# Mutations at the interface between a nanobody and an Rrf2 family regulator

The target was an Rrf2 family transcriptional regulator from Verrucomicrobiota.

Target sequence: MRISQKLDYASRAMVHLARKHDGQSVVRADDIAESEAIPSSFLAQILHELKRTGLVTSRRGKTGGWKLASAPAETTLLSVVEALEPESLGQHFDTSGDSGAAVSKTWEEVRQISREILEKHTLESMATSAEPMFYI

Starting nanobody (VHH), numbered sequentially along the chain: QVQLVESGGGLVQAGGSLRLSCAASRSDVNIDVFGWYRQAPGKQRELVADIKSSGKTYYADSVKGRFTIARDNAKNTAYLQMNSLKPEDTAVYYCNALVLEDDDILLWGQGTQVTVSS

Predicted structure:
Amino acid sequence: MRISQKLDYASRAMVHLARKHDGQSVVRADDIAESEAIPSSFLAQILHELKRTGLVTSRRGKTGGWKLASAPAETTLLSVVEALEPESLGQHFDTSGDSGAAVSKTWEEVRQISREILEKHTLESMATSAEPMFYI
Amino acid sequence: QVQLVESGGGLVQAGGSLRLSCAASRSDVNIDVFGWYRQAPGKQRELVADIKSSGKTYYADSVKGRFTIARDNAKNTAYLQMNSLKPEDTAVYYCNALVLEDDDILLWGQGTQVTVSS
């Protein structure tokens, strides 16, 4: 599994939104960019992609901003990875050759363990552990 | 509809300079941020610099001190001044812009080639 800069920044943005989540309020993109040290143009790209996949919603206008589409406890880091870069969870190889089946089985086990780890981490759990460590 | 048009690319010797422009087709829209990206052959597109309407800037470490981003809000145009160019700066350079409308719109330009010969 390979974690891109886009996934890292998107995960920071999603956890930030989870920490601010109250069901109604939106968060300005500028506040996310500043708090999470994400370049503004890249964050704009990320937020629009997250919206297209249904993980966030936006409110228009000068008082507008972004919020999670679902409760933080119901959204996992796996959901973020699958929405933005499902290929990062690994590819499937054919089982050709004398060793292909055995090697493929090992790769599938690694992929499955990776998915299980990502599924265990909710945005809620990550939001609560991040608060006291990252004051700047 | 709003479109972005990049210009100013070309061939230059190492140590030389180029100035890229990214013009929005309308000056009456509100652009929150302009960004410049580049993509070399076989590489992923990377952010080079951005500039907010406030004038706040970001630069990638690989270009700090050599590149300067600026914007003219009256023309809705962004500029990338590229000095001390190196062969590794060779790429297609893309502009993007976040247009603030009823529904925010992220636009991309079509790209301009920059080639730095050694």
């Amino acid at each position: 599994m390979r974690i891109s800069q886009k996934l890292d920044y998107a995960s920071r943005a999603m956890v930030h939104l989870a920490r601010k989540h109250d069901g109604q309020s939106v968060v300005r993109a500028d506040d996310i960019a500043e708090s999470e040290a994400i370049p503004s143009s890249f964050l704009a790209q990320i937020l629009h992609e997250l919206k297209r996949t249904g993980l966030v919603t936006s409110r228009r206008g000068k008082t507008g901003g972004w919020k999670l589409a679902s409760a933080p406890a119901e959204t996992t880091l796996l959901s973020v990875v699958e929405a933005l870069e499902p290929e990062s969870l690994g590819q499937h190889f054919d089982t050709s050759g004398d060793s292909g089946a055995a090697v493929s089985k090992t790769w599938e086990e690694v992929r499955q363990i990776s998915r299980e780890i990502l599924e265990k981490h909710t945005l809620e759990s990550m939001a609560t552990s991040a608060e006291p460590m990252f004051y700047i | 509809q709003v479109q972005l048009v990049e210009s100013g690319g070309g061939l230059v010797q190492a140590g030389g300079s180029l100035r890229l422009s990214c013009a929005a087709s309308r000056s009456d829209v509100n652009i929150d941020v302009f960004g410049w990206y580049r993509q070399a052959p076989g590489k992923q597109r990377e952010l080079v610099a951005d500039i907010k309407s406030s004038g706040k800037t970001y630069y990638a470490d690989s270009v700090k001190g050599r590149f300067t981003i600026a914007r003219d809000n009256a023309k809705n145009t962004a500029y990338l001044q590229m000095n001390s160019l190196k062969p590794e700066d060779t790429a297609v350079y893309y502009c993007n812009a976040l247009v603030l409308e009823d529904d925010d719109i992220l636009l991309w330009g079509q790209g301009t080639q920059v080639t730095v010969s050694s």

All structures and outcomes were computed rather than measured, and reflect how a prediction model judged each variant's interface.

## CDR1 and CDR2 near target Asp30 and Ser41

The first variant, with valine in place of binder Gly35 in CDR1, was disfavored by the calculation relative to the starting design. Glycine had only grazed target Ser41, and the valine variant could not be placed on the target with confidence. There may have been too little room for a branched side chain. The starting design remained the incumbent, the running best from which each variant was built.

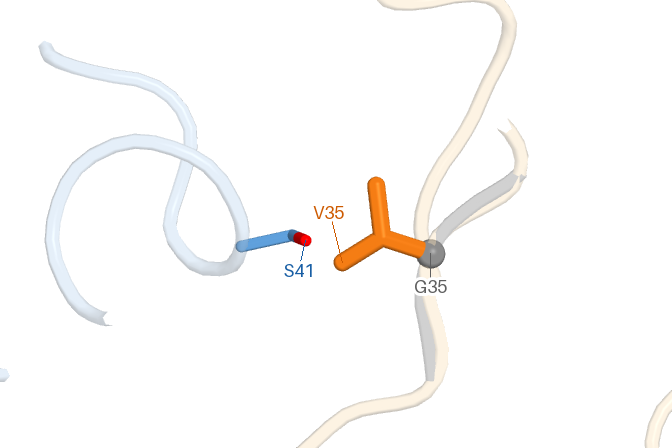
Valine (new side chain, orange) in place of binder Gly35 (old residue, gray), overlaid on the earlier pose with target Ser41 (blue). Dashes in these pictures mark polar contacts in a single prediction; the text goes by what most predictions agree on, which may be fewer bonds.

Alanine in place of binder Lys52, together with arginine in place of Lys56, was favored, and this CDR2 variant became the incumbent. Lys52 had formed a salt bridge with target Asp30 and rested against Ser40, whereas alanine scarcely reached either. Position 56, previously without a steady partner, now formed salt bridges with target Asp30 and Glu34, and binder Ser54 gained a hydrogen bond to Asp30. Arginine may have served this acidic patch better, although the mutations were not tested separately.

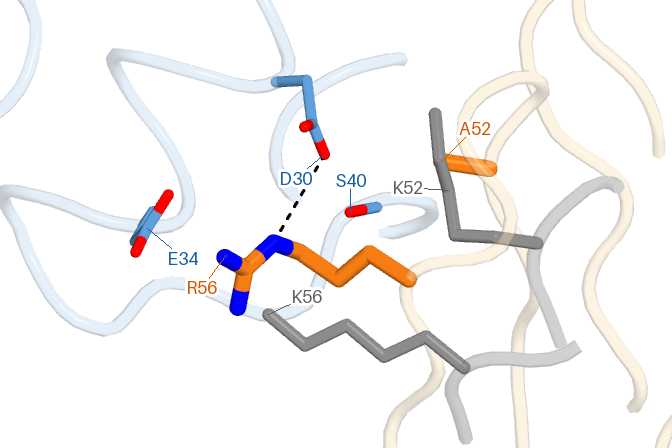
Arginine in place of binder Lys56 and alanine in place of Lys52, with target Asp30, Glu34 and Ser40.

## CDR3 and CDR1 along the target's helix and loop

The calculation favored asparagine in place of binder Leu98 in CDR3, and the mutation was carried forward. Asparagine preserved leucine's contact with target Ala44 and added a hydrogen bond to His48. An amide plausibly suited this partly polar helix surface better than a pure hydrocarbon did.

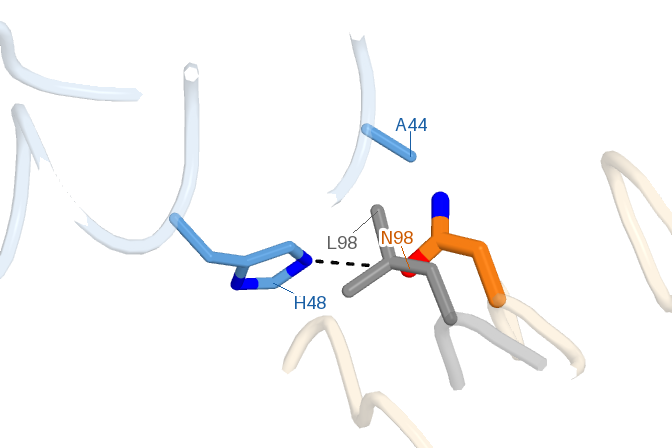
Asparagine in place of binder Leu98, with target Ala44 and His48.

A variant combining leucine in place of binder Val33 with proline in place of Asp104 was strongly disfavored and was discarded. Val33 had lain against target Ser40 and Ser41, while Asp104 had paired with target Arg60. No reliable complex emerged afterward. Crowding by leucine, loss of the charge pair and proline's restriction of the backbone were all possible causes.

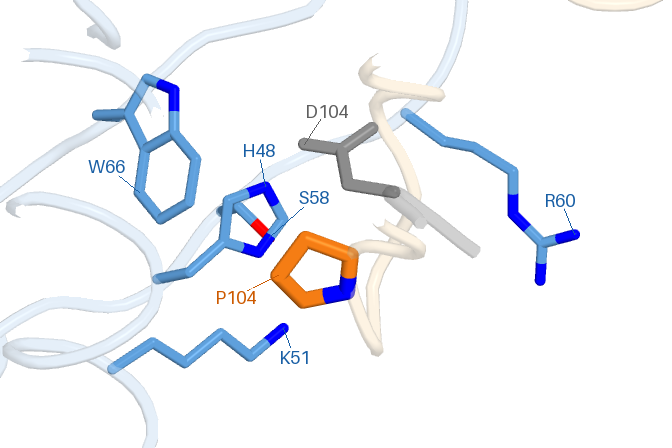
Proline in place of binder Asp104, with target His48, Lys51, Ser58, Arg60 and Trp66.

Lysine in place of binder Ile105 was favored by the calculation and joined the incumbent. Both side chains merely brushed target His48, so direct contacts did not explain the result. Nearby, binder Leu100 gained packing and a backbone-to-backbone hydrogen bond with target Gly61. Binder Asp103 also gained a backbone hydrogen bond to target His48, while binder Asp102 lost one to target Arg60, suggesting that CDR3 had settled differently.

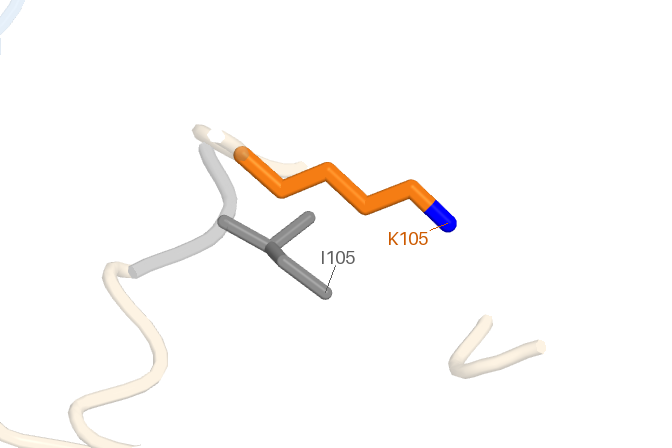
Lysine in place of binder Ile105, with no target residue near enough to be drawn.

With histidine in place of binder Gly35 and aspartate in place of Leu100, the next variant was strongly disfavored, and the incumbent stood. Gly35 had lightly touched target Ser41, and Leu100 had lain along target Gly61 and Lys62. The variant's position on the target was uncertain. As with valine, a side chain at position 35 may not have fitted, but exchanging leucine for a short acid could also have contributed.

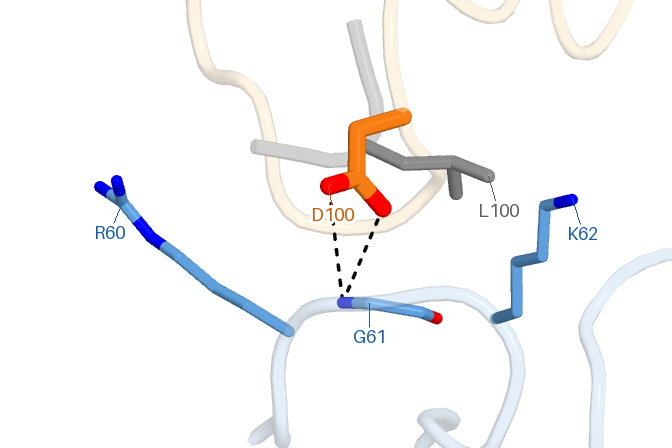
Aspartate in place of binder Leu100, with target Arg60, Gly61 and Lys62.

## The charged patches and the surface around target His48

The calculation strongly disfavored histidine in place of binder Arg56 combined with glycine in place of Asp103, and neither was kept. Histidine lost arginine's salt bridge to target Asp30 and only skimmed Glu34. Glycine retained none of aspartate's interactions, which had included salt bridges to target Lys51 and Arg60 and a hydrogen bond to Ser58. Losing complementary charges at two separate patches probably accounted for the large setback.

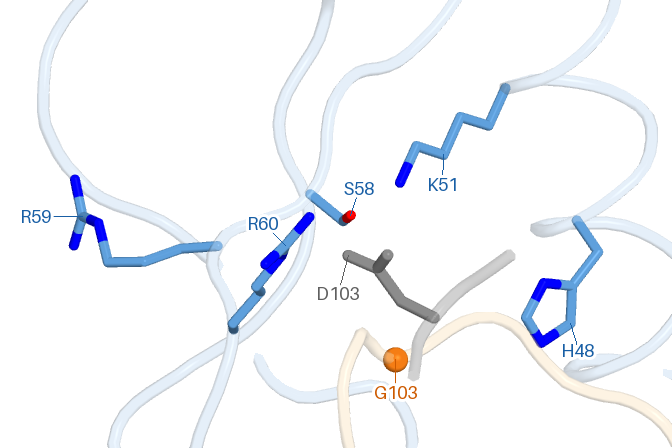
Glycine in place of binder Asp103, with target His48, Lys51, Ser58, Arg59 and Arg60.

Methionine in place of binder Leu100, paired with threonine in place of Leu106, was disfavored and set aside. Methionine gave up the contacts with target Gly61 and Lys62 for a glancing one with Arg60. Leu106 had spanned target Ala44, Gln45 and His48, but the smaller, more polar threonine covered only Gln45. Binder Asp103 also lost several polar interactions, so the cost may have been spread across CDR3.

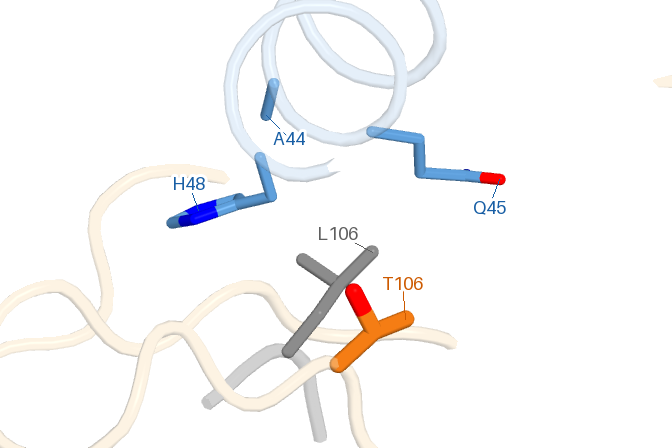
Threonine in place of binder Leu106, with target Ala44, Gln45 and His48.

Serine in place of binder Asp104, paired with isoleucine in place of Leu106, was favored and gave a new incumbent. Position 104 exchanged salt bridges with target Lys51 and Arg60 for a backbone hydrogen bond to His48. Isoleucine covered the same helix residues as leucine, while binder Asn98 lost its contacts with target Ala44 and His48. These changes offered no clear reason for the gain, and neither mutation could be credited alone.

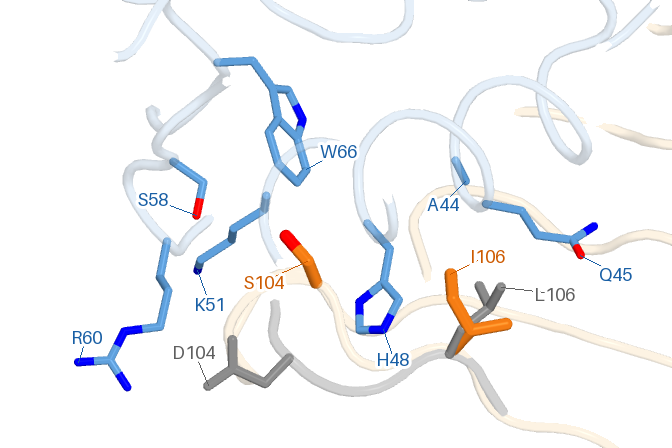
Isoleucine in place of binder Leu106 and serine in place of Asp104, with target residues including Ala44, Gln45, His48, Lys51 and Arg60.

## The helix face from target Ser40 to His48

Histidine in place of binder Val33 was disfavored by the calculation, leaving the incumbent unchanged. The ring still sat against target Ser40 and Ser41, as valine had. However, binder Asn96 lost its hydrogen bond to target Ser41 while binder Asp50 gained one, and binder Arg56 lost its salt bridge to target Glu34. The larger residue may have shifted the nanobody on the helix.

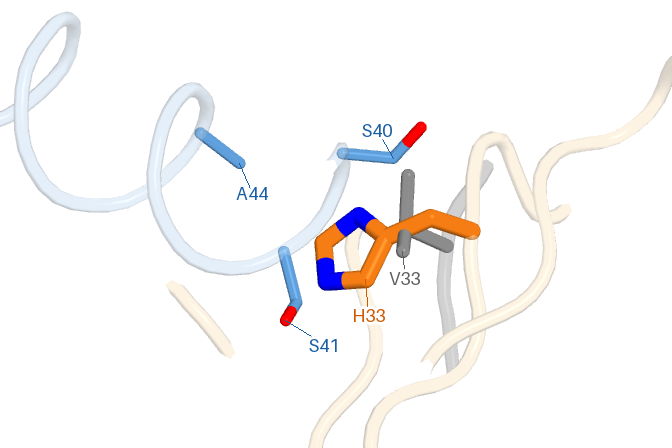
Histidine in place of binder Val33, with target Ser40, Ser41 and Ala44.

When phenylalanine in place of binder Leu100 accompanied arginine in place of Ile106, the variant was strongly disfavored and was dropped. Phenylalanine kept only a faint contact with target Gly61. Arginine hydrogen-bonded to target Gln45 but lacked isoleucine's broader packing, and binder Tyr37 and Asn96 both lost hydrogen bonds to target Ser41. One or both bulky replacements seemed to have disturbed the fit beyond their own sites.

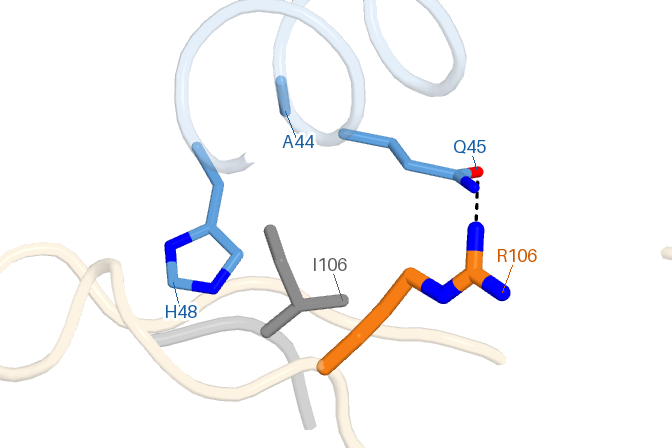
Arginine in place of binder Ile106, with target Ala44, Gln45 and His48.

Isoleucine in place of binder Val33 and glutamate in place of Asp50 made a pair that the calculation strongly disfavored, so the incumbent was retained. Both original residues had nestled against target Ser40 and Ser41, with Asp50 hydrogen-bonding to their backbone. The variant yielded no dependable binding geometry. Each mutation added only one carbon, which suggested little spare room at one or both positions.

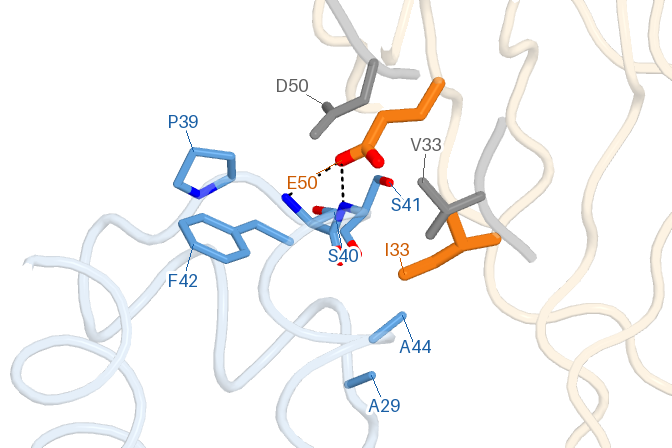
Glutamate in place of binder Asp50 and isoleucine in place of Val33, with target residues including Pro39, Ser40, Ser41 and Phe42.

A variant carrying glycine in place of binder Ser104 and methionine in place of Ile106 was disfavored and went no further. Glycine lost the backbone hydrogen bond to target His48, and methionine contacted target Ala44 and Gln45 but no longer His48. Reduced engagement of that histidine, perhaps through greater flexibility at both positions, was a plausible explanation.

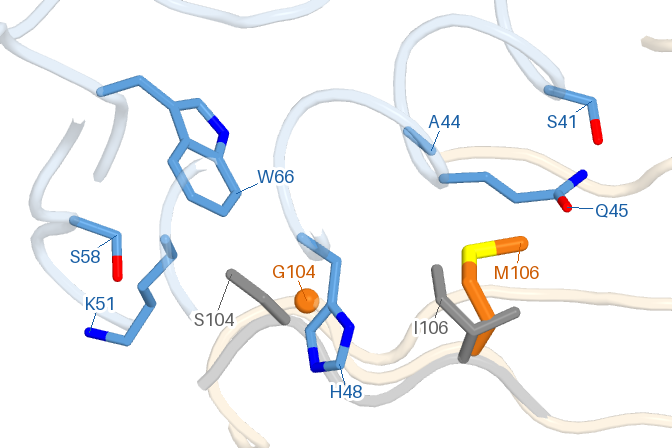
Methionine in place of binder Ile106 and glycine in place of Ser104, with target residues including Ala44, Gln45 and His48.

## Polar side chains across the CDRs

The calculation disfavored leucine in place of binder Asn30 in CDR1, and asparagine stayed. It had leaned against target Lys62, whereas leucine found no consistent partner. Binder Leu100 also lost its backbone hydrogen bond and packing along target Gly61 and Lys62, suggesting that Asn30 helped to support the contact between CDR3 and this loop.

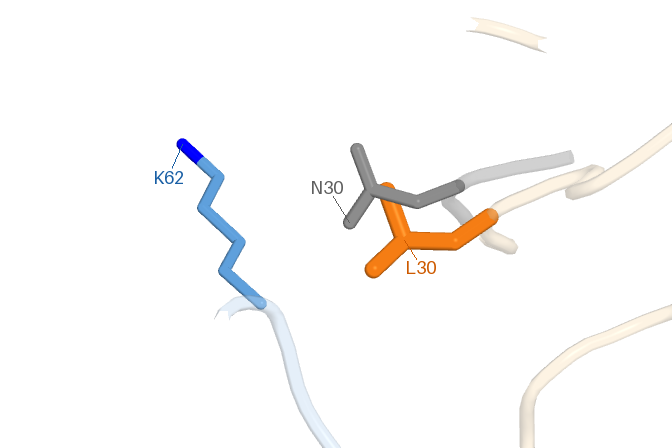
Leucine in place of binder Asn30, with target Lys62.

Glycine in place of binder Asp103, this time alone, was disfavored and was not adopted. Aspartate had formed a salt bridge with target Lys51, hydrogen-bonded to Ser58 and rested on Arg60, but glycine hardly reached them. Binder Asn30 and Leu100 also lost contacts with the target loop. The carboxylate therefore appeared to anchor this part of CDR3 to the basic patch.

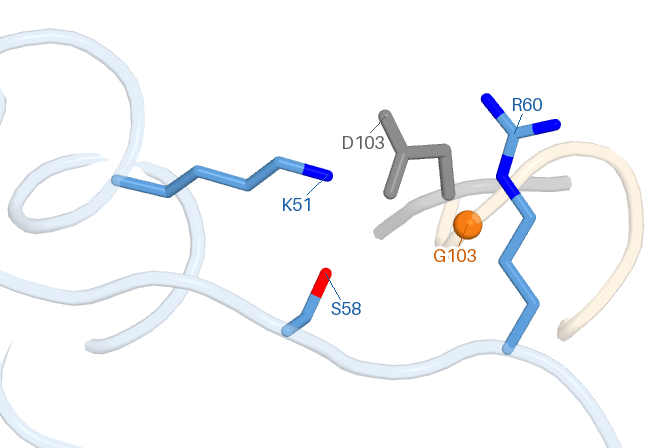
Glycine in place of binder Asp103, with target Lys51, Ser58 and Arg60.

Tyrosine in place of binder Arg56, introduced with arginine in place of Asp103, was strongly disfavored, and the incumbent held. Arg56 had paired with target Asp30 and Glu34, and Asp103 with target Lys51. The new complex was too uncertain for contacts to be assigned. Removing a positive charge from beside the acidic patch while placing one at the basic patch probably spoiled the electrostatic match.

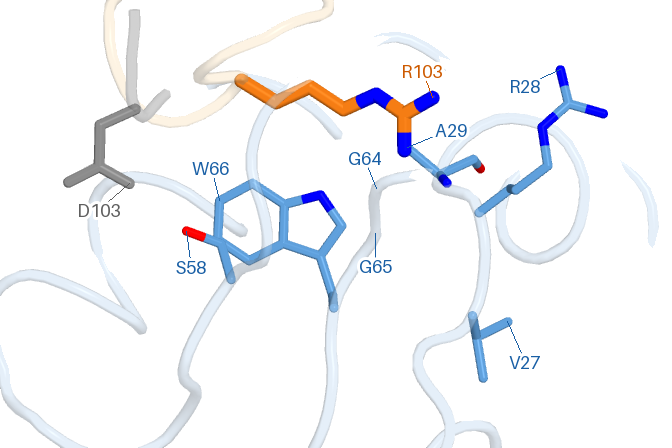
Arginine in place of binder Asp103, overlaid on the earlier pose with target residues including Arg28, Ser58 and Trp66.

Aspartate in place of binder Asn96 was disfavored by the calculation and was not carried forward. It kept asparagine's hydrogen bond to target Ser41 and added another to Gln45, so the contacts did not account for the outcome. One possibility was the cost of burying a charge without a positive partner.

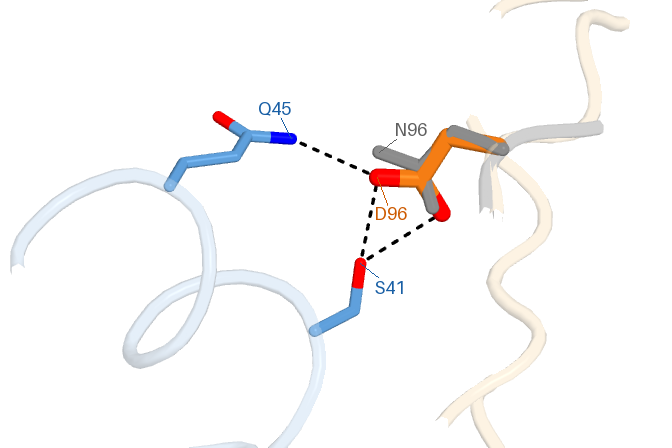
Aspartate in place of binder Asn96, with target Ser41 and Gln45.

With alanine in place of binder Arg56, the variant was disfavored, and arginine was retained. The salt bridges to target Asp30 and Glu34 disappeared, as did the hydrogen bond from binder Ser54. Binder Asp32 also came close to the like-charged target Asp30. Arginine thus seemed both to engage the acidic patch and to limit repulsion there.

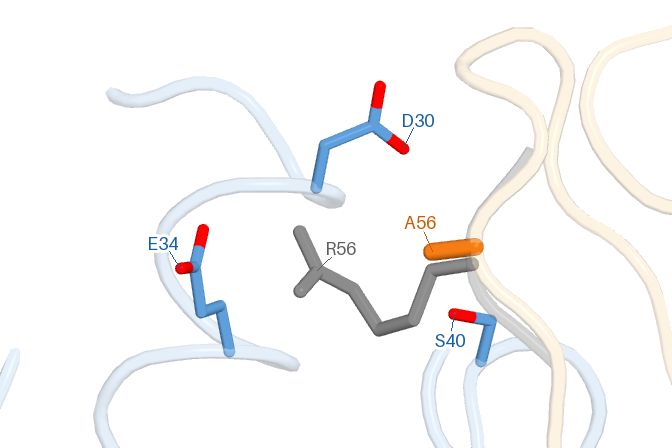
Alanine in place of binder Arg56, with target Asp30, Glu34 and Ser40.

## The interface as a whole

The best design was the last incumbent, which the calculation strongly favored over the starting nanobody and whose interface was predicted with confidence. It differed from the start by carrying Ala52, Arg56, Asn98, Ser104, Lys105 and Ile106.

Final sequence: QVQLVESGGGLVQAGGSLRLSCAASRSDVNIDVFGWYRQAPGKQRELVADIASSGRTYYADSVKGRFTIARDNAKNTAYLQMNSLKPEDTAVYYCNANVLEDDSKILWGQGTQVTVSS

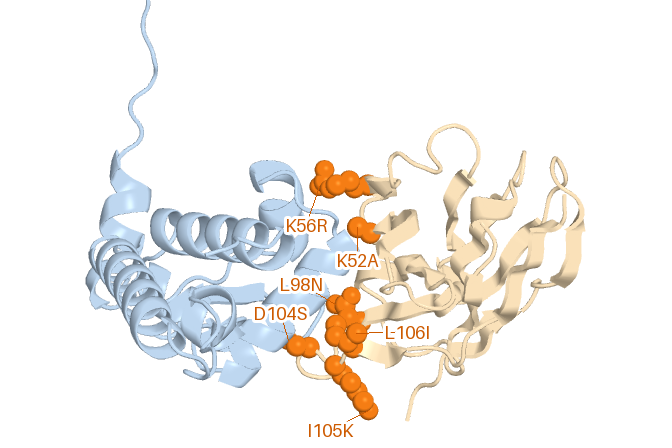
The final complex, with the target in pale blue, the binder in pale orange and side chains that differ from the start as orange spheres.

The predictions favored a binder that fitted closely around target Ser40 and Ser41. There, binder Val33 supplied a compact hydrophobic side chain, Asp50 a short carboxylate for the target backbone, and Tyr37 and Asn96 neutral hydrogen-bonding groups. Binder Leu47 and Tyr58 offered nonpolar surface to target Pro39. Branched aliphatic residues suited two further sites, with binder Ile106 spanning target Ala44, Gln45 and His48, and binder Leu100 lying along target Gly61 and Lys62, apparently supported by binder Asn30.

Around this core, the predictions favored complementary charges. Arginine at binder position 56, accompanied by the hydroxyl of Ser54, met the acidic patch of target Asp30 and Glu34. Aspartate at binder position 103 met target Lys51, Ser58 and Arg60, while binder position 104 could be neutral, its serine making a backbone hydrogen bond to target His48.

The changes to avoid, according to the calculation, were added bulk at binder positions 33 and 35, leucine at 30, an acid at 96, and loss of the charges at 56 and 103. Lengthening Asp50 and departing from branched aliphatic residues at 100 and 106 also looked unfavorable, although that evidence came only from paired mutations.